# Mutating a minibinder against a biotin carboxyl carrier protein

Target, the acetyl-CoA carboxylase biotin carboxyl carrier protein of Ralstonia solanacearum: GGALPPPAAWAAAAVQQSSQSQTQPQPVAAAPQQRELLAPMFGVVHLRPAPGEPVFVQPGQTVQAGQTVCVIEAMKVFNAVVAEHDGTVEAVLVESGTEVEAGQPLFRFA

Starting binder, 83 residues: DEIREYYEELAKLDEQNLYSIQEYLEILGAGGEPPEEMPPPFDEEFLRALMEEEFTIEELEENIRKYRKNLEYLRRWIREHEQ

Structure prediction before any mutation:
């Protein structure tokens, strides 16, 4: 049973920025949380739901936490990879059909 | 956190699949027949898919190693996001 929660049920969740940076009014140092989404499992990455379909996400696209960004196939089982945080996709670090390992970076977010 | 719950579900599924593959491999490696009963809770659909694919022993051993790495990653992730 790989029943996923419906992703739309939490789209209203507020982003809580509790970074208590009381540093100078120059908050640029807080910006470089490089948020790489790492593969939670091994398998073959599919960036599209099916051949001939558009990709789940593109560079420049804004996503919400819980939104599917690709799927990983292992032993005929397809598991969704979901965004861990709200954000904007900056780069896609893998190509469709590539075999990945758990912990391997898949996406970079702005 | 819904993401943590999802990763916990993935880890549970991984544990079940790993258990099923290990039991199946032990039967094949011993040259024996499948057991008459399997301990519950056993994912019968996953086992049936394994048997239909006719994976080799080597393929099963490789998948066991990969599922163990999944569990290591997921458990570390979950632990790091508790505290």
């Amino acid at each position: 049973g790989g029943a996923l929660p419906p992703p739309a049920a939490w789209a209203a969740a507020a982003v809580q920025q509790s970074s208590q940076s009381q540093t100078q009014p120059q908050p640029v140092a807080a910006a470089p949380q490089q948020r790489e989404l790492l593969a939670p499992m091994f398998g073959v990455v599919h960036l599209r739901p099916a051949p001939g379909e558009p990709v789940f996400v593109q560079p420049g696209q804004t996503v919400q936490a819980g939104q599917t960004v690709c799927v990983i196939e292992a032993m005929k089982v397809f598991n969704a990879v979901v965004a861990e945080h709200d954000g904007t996709v900056e780069a896609v670090l893998v190509e469709s059909g590539t075999e990945v390992e758990a912990g391997q970076p898949l996406f970079r977010f702005a | 956190d819904e993401i943590r719950e999802y990763y916990e579900e993935l880890a549970k599924l991984d544990e079940q699949n790993l258990y099923s593959i290990q039991e199946y491999l032990e039967i094949l490696g011993a040259g024996g027949e499948p057991p008459e009963e399997m301990p519950p809770p056993f994912d019968e659909e996953f086992l049936r898919a394994l048997m239909e694919e006719e994976f080799t022993i080597e393929e099963l051993e490789e998948n066991i190693r990969k599922y163990r790495k999944n569990l290591e990653y997921l458990r570390r992730w979950i632990r790091e996001h508790e505290q």

The site centres on two target loops, one carrying P40, M41 and F42, the other M75 and K76. Binder helices 1 and 3 cover the first, and all three helices meet at target M75. Target A80, V82, E84 and E99 provide further packing and polar contacts.

All structures and outcomes here are computed predictions, and none comes from an experiment. Each trial mutates the parent, the best design so far. Residues belong to the binder unless marked as the target's.

## Trial 1: Y6Q, Y73Q, L74N

The variant comes out far behind in the prediction, with no reliable pose. In the parent, Y6 hydrogen-bonds to the backbone of target A80, Y73 covers target L38, P40, A102 and G103, and L74 also meets that proline. Polar amides probably replace these hydrophobic surfaces poorly.

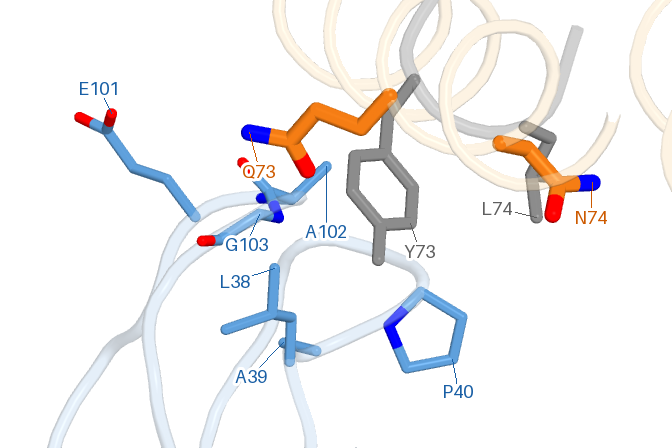
Y73Q and L74N on the parent's pose near target L38, P40 and A102, with old side chains gray, new ones orange and target residues blue. The close-ups each come from a single predicted structure, whose polar contacts are dashed; the text goes by what most predictions agree on, which may be fewer bonds.

## Trial 2: L13S, E53L, Y67L

This is a large predicted loss, and the binder's placement becomes uncertain. Leucine cannot keep the salt bridge from E53 to target K76, and may fill less space than Y67 against target F42 and M75. L13 has no stable target contact to lose.

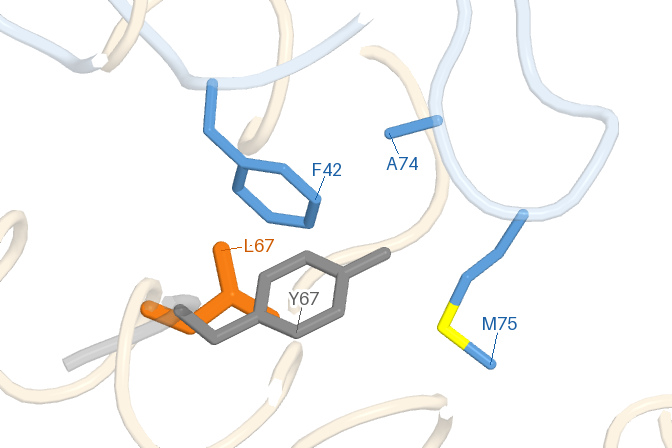
Y67L on the parent's pose, beside target F42 and M75.

## Trial 3: L13I, K66F, Y67F

By the model, this variant is far less likely to bind, and no dependable pose emerges. K66F removes the charge that pairs with target E99, while Y67F takes the hydroxyl from the ring lying against target F42 and M75. Their effects cannot be separated from each other or from L13I.

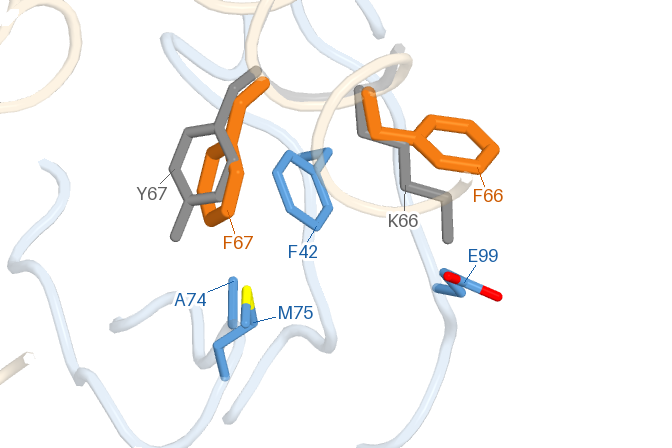
K66F and Y67F on the parent's pose, with target F42, M75 and E99.

## Trial 4: E53T, F55V, N70V

The prediction puts this set far behind, without a settled pose. The parent uses E53 to pair with target K76, F55 to cover target M75, and N70 to hydrogen-bond to the backbone of target F42. Short, branched replacements may lack the necessary reach or polarity.

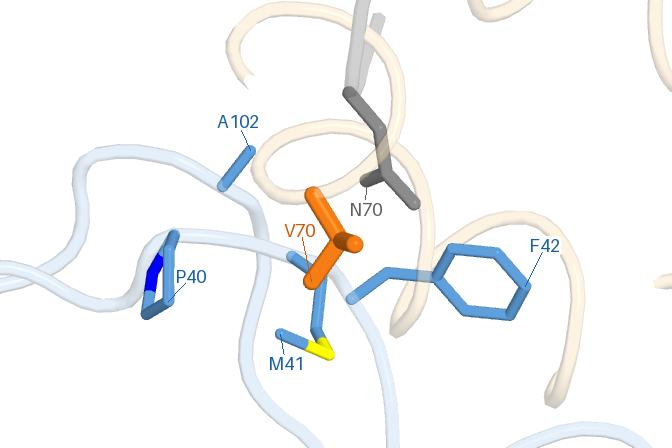
N70V on the parent's pose, near target M41 and F42.

## Trial 5: Y6W

The result is a predicted loss. Tryptophan keeps target V82 and adds target P40 and V81, but gives up the hydrogen bond to the backbone of target A80. This suggests that the tyrosine hydroxyl is worth more here than a larger ring.

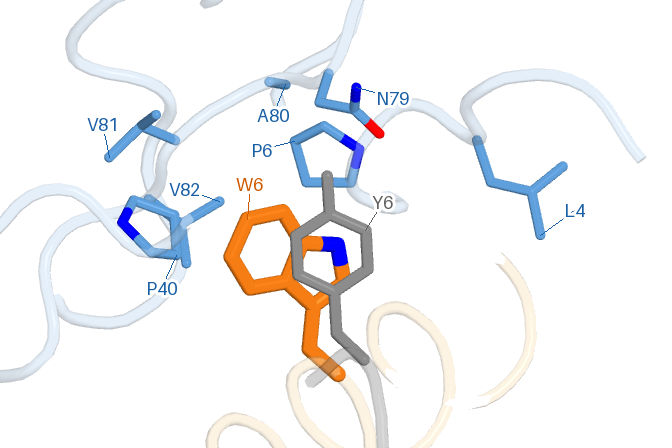
Y6W among target P40, A80, V81 and V82.

## Trial 6: E2M

This mutation falls far behind in the prediction and leaves the pose uncertain. E2 has no lasting contact with the target, so the contacts do not explain the result.

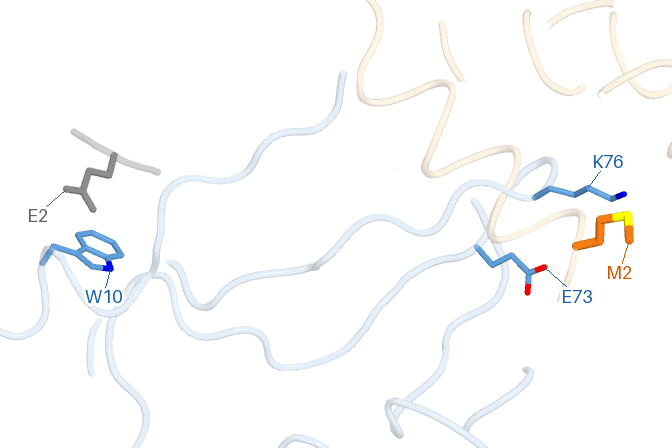
E2M overlaid on the parent's pose, with target W10, E73 and K76.

## Trial 7: I3V, Y7L, F55M

A large predicted loss follows, with no trustworthy placement. In the parent, I3 rests on target E84 and F55 on target M75, while Y7 covers target P40 and hydrogen-bonds to target E84. Leucine cannot make that bond, one possible cause among the three changes.

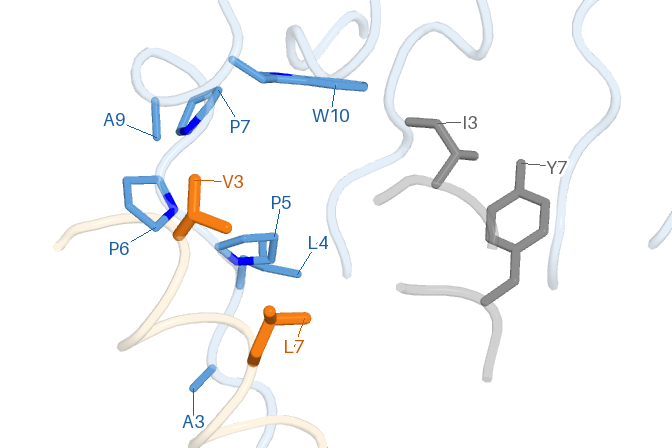
Y7L and I3V on the parent's pose, with target L4, P6 and W10.

## Trial 8: I3V, Y6M, L50I

The variant is much less likely to bind, by the model. V3 meets target A65 as well as target E84, and I50 retains target M75. M6 stays against target V82 but loses the bond to target A80. That echoes Y6W, though the other mutations may contribute.

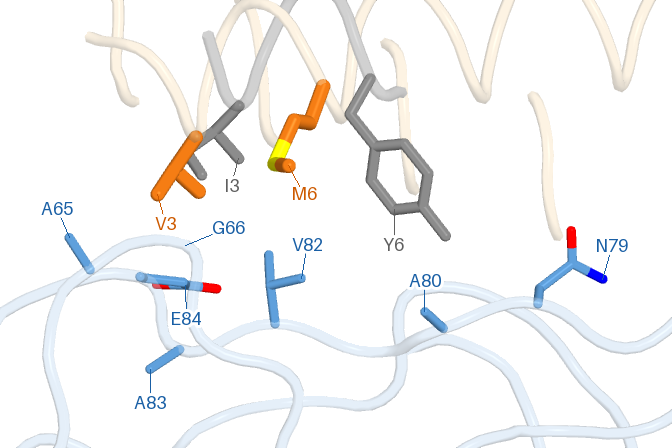
I3V and Y6M beside target A65, A80, V82 and E84.

## Trial 9: Y7R, L13M, N70A

These mutations come out far behind in the prediction, and their contacts cannot be assigned. Alanine cannot reproduce the N70 side-chain bond to target F42, and flexible arginine may be a poor substitute for the Y7 ring on target P40.

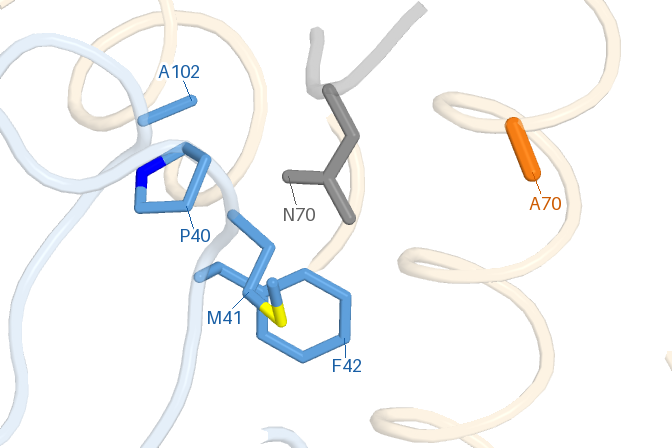
N70A on the parent's pose, facing target M41 and F42.

## Trial 10: E2Y, F55Y, N70Y

The model finds binding far less likely and gives no firm pose. Tyrosine may be too bulky where N70 approaches the backbone of target F42, and F55Y adds a hydroxyl to a ring that meets hydrophobic target M75. Position 2 has also proved sensitive on its own.

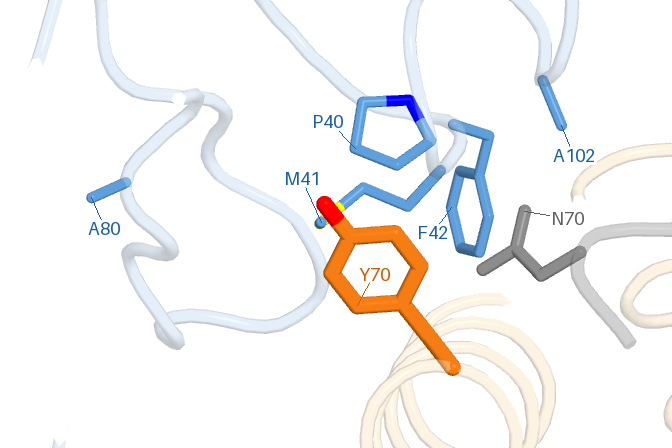
N70Y on the parent's pose, with target P40, M41 and F42.

## Trial 11: Y7M, L50E, K66R

The predicted loss is large, and the pose is unresolved. Y7M removes the hydroxyl that bonds to target E84, and L50E puts a charge where leucine meets target M75. K66R preserves the charge that pairs with target E99, but cannot be judged separately.

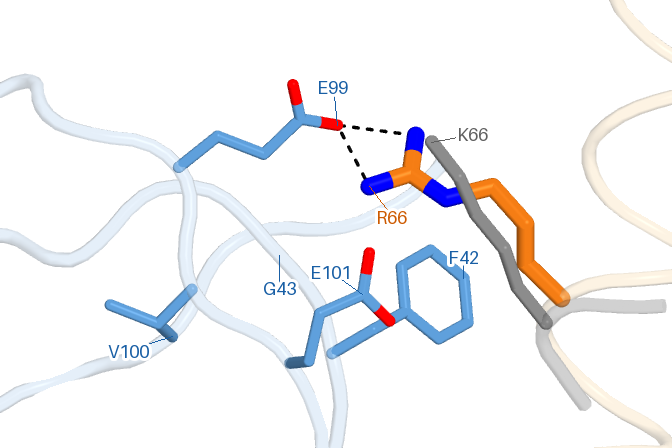
K66R near target F42 and E99.

## Trial 12: I3W, Y7F, D43F

This variant comes out behind in the prediction. W3 reaches beyond target E84 to target L37, V82 and A83, but F7 loses the hydrogen bond to that glutamate and only grazes target P40. The binder shifts, and L74 leaves the proline too. Position 43 makes no regular contact either way. The added packing apparently fails to cover these losses.

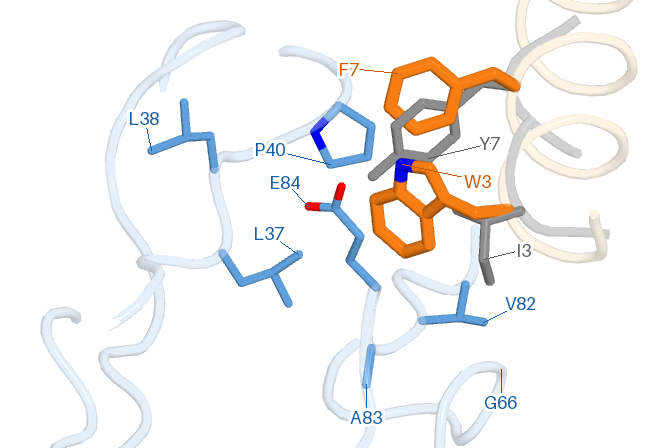
I3W and Y7F with target L37, P40, V82 and E84.

## Trial 13: L50I, K69R, L74W

Binding is far less likely, by the model, which cannot place the variant reliably. Tryptophan may crowd the spot where L74 meets target P40. L50I also reshapes a contact with target M75, while K69R replaces a residue that only brushes target A102.

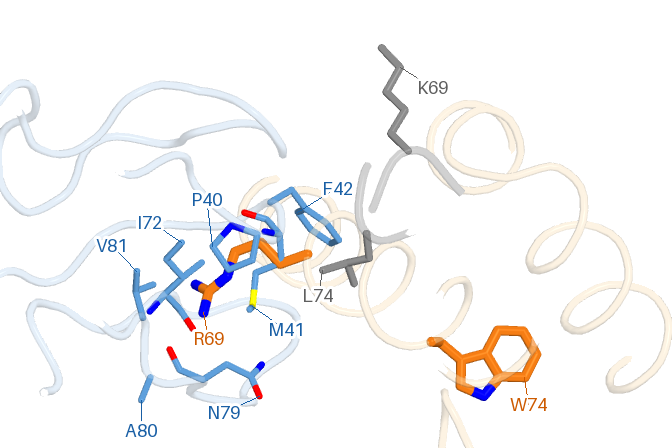
K69R and L74W on the parent's pose, with target P40, M41 and F42.

## Trial 14: A49I

The result is a predicted gain. A49, on helix 2, has no consistent target contact, whereas isoleucine reaches target K76. The larger hydrophobic group probably rests along the lysine's nonpolar stem. A49I is carried forward into the parent.

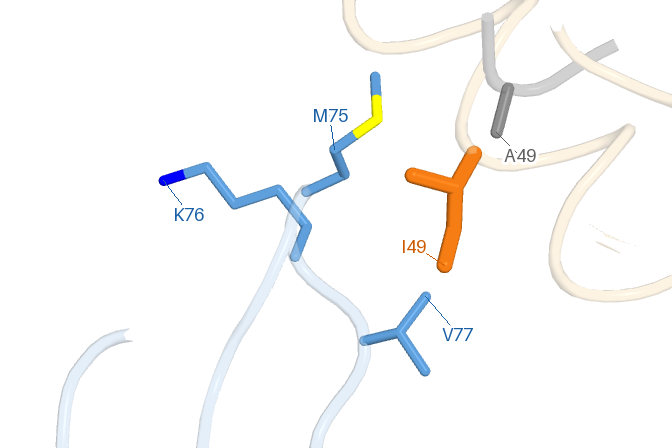
A49I beside target M75, K76 and V77.

## Trial 15: I3R, I49A, Y67F

The variant lands far behind the new parent in the prediction, with no clear pose. I49A undoes the gain at target K76. I3R changes a residue lying against target E84, and Y67F again removes a hydroxyl near target F42 and M75, so the reversion may be only part of the cause.

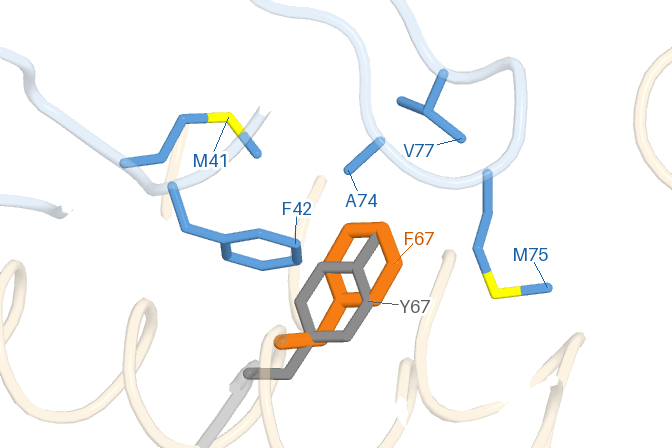
Y67F among target M41, F42 and M75.

## Trial 16: D14Q, E37H, N70D

This combination is more likely to bind, by the model. D70, similar in size to asparagine, keeps the packing on target M41 and F42 and the latter's backbone hydrogen bond. Q14 gains a light touch on target M41, while loop position 37 still has no stable contact.

Elsewhere, I3 gains target A65, W77 recovers its packing and hydrogen bond with target E84, and K69 loses a salt bridge to target E101. A carboxylate may accept the backbone bond better, but no single mutation can be credited. All three join the parent.

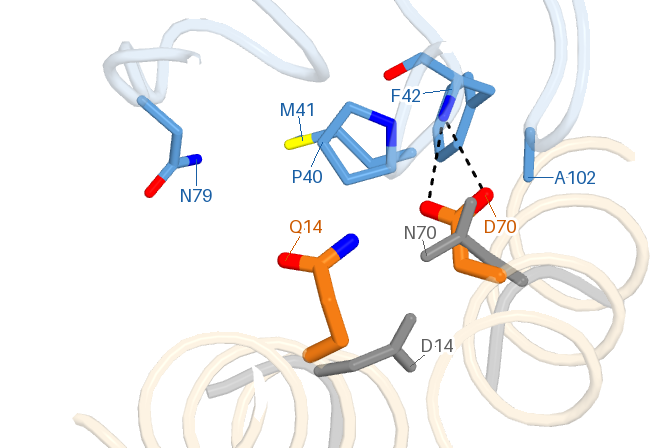
N70D and D14Q around target M41 and F42.

## Trial 17: Y6I, L10F, K69G

The outcome is a predicted loss. I6 drops the bond to target A80 and scarcely reaches target V82, G69 loses a faint contact with target A102, and the Y7 and W77 contacts with target E84 thin out. F10 adds target M41 and L50 regains target M75, apparently without compensating.

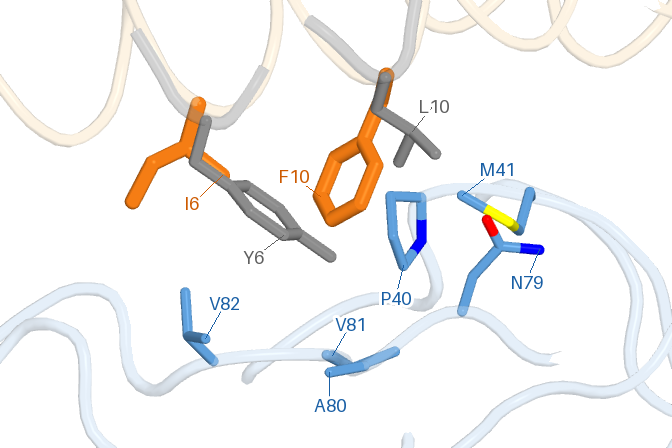
L10F and Y6I near target P40, M41, A80 and V82.

## Trial 18: P39K

The prediction is about level with the parent, which is retained. Neither proline nor lysine engages the target from this loop position, consistent with the lack of change.

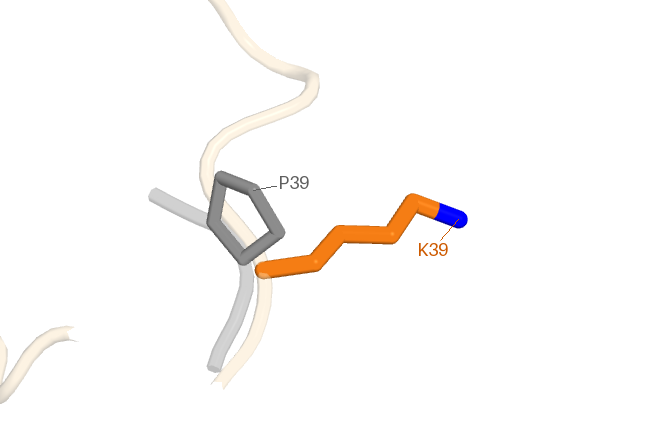
P39K, with no target residue close enough to draw.

## Trial 19: I49W, N63F, D70E

This set brings a large predicted loss. W49 keeps target K76 and adds target M75, but F63 loses target F42. E53 also stops packing against target K76, as does Y7 against target E84. E70 retains the backbone bond, so the cost may lie in fitting three larger side chains into the interface.

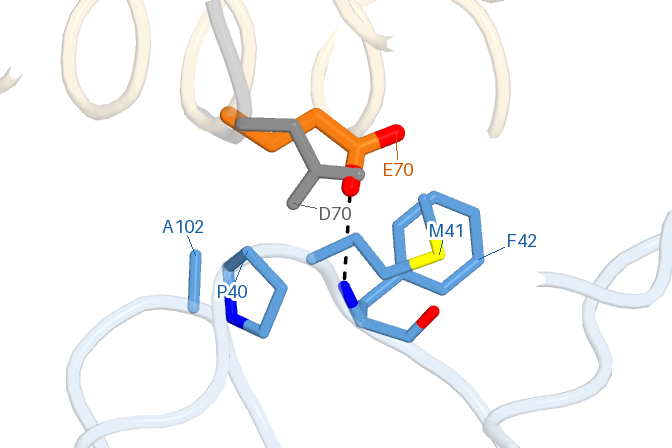
D70E beside target P40, M41 and F42.

## The design carrying D14Q, E37H, A49I and N70D

The best design is the one from trial 16. It comes out far ahead of the start in the prediction, and its interface is modelled with confidence.

Final sequence: DEIREYYEELAKLQEQNLYSIQEYLEILGAGGEPPEHMPPPFDEEFLRILMEEEFTIEELEENIRKYRKDLEYLRRWIREHEQ

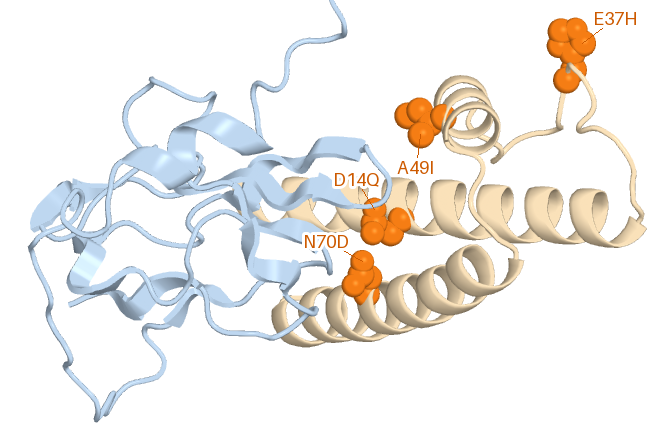
The final complex, with the target pale blue, the binder pale orange and the mutated side chains as orange spheres.

## What this target wants from a binder

The predictions favor hydrophobic cover over both target loops. Y7, L10, Y73 and L74 surround target P40, while I21, F46, F55 and Y67, together with N63, enclose target M75. Isoleucine at position 49 extends that cover to target K76 and is the only gain isolated to one mutation.

They also favor well-placed polar groups: tyrosine at 6 for the backbone of target A80, Y7 and W77 for target E84, a positive charge at 66 for target E99, and a short aspartate or asparagine at 70 for the backbone of target F42. Of these, only Y6 is tested alone, so the rest are inferred from contacts and combined mutations.

The changes to avoid, by the model, are trading these hydrogen bonds for bulk, making the hydrophobic contacts polar, and enlarging several interface residues at once. E2 is also best kept, although its contacts do not show why.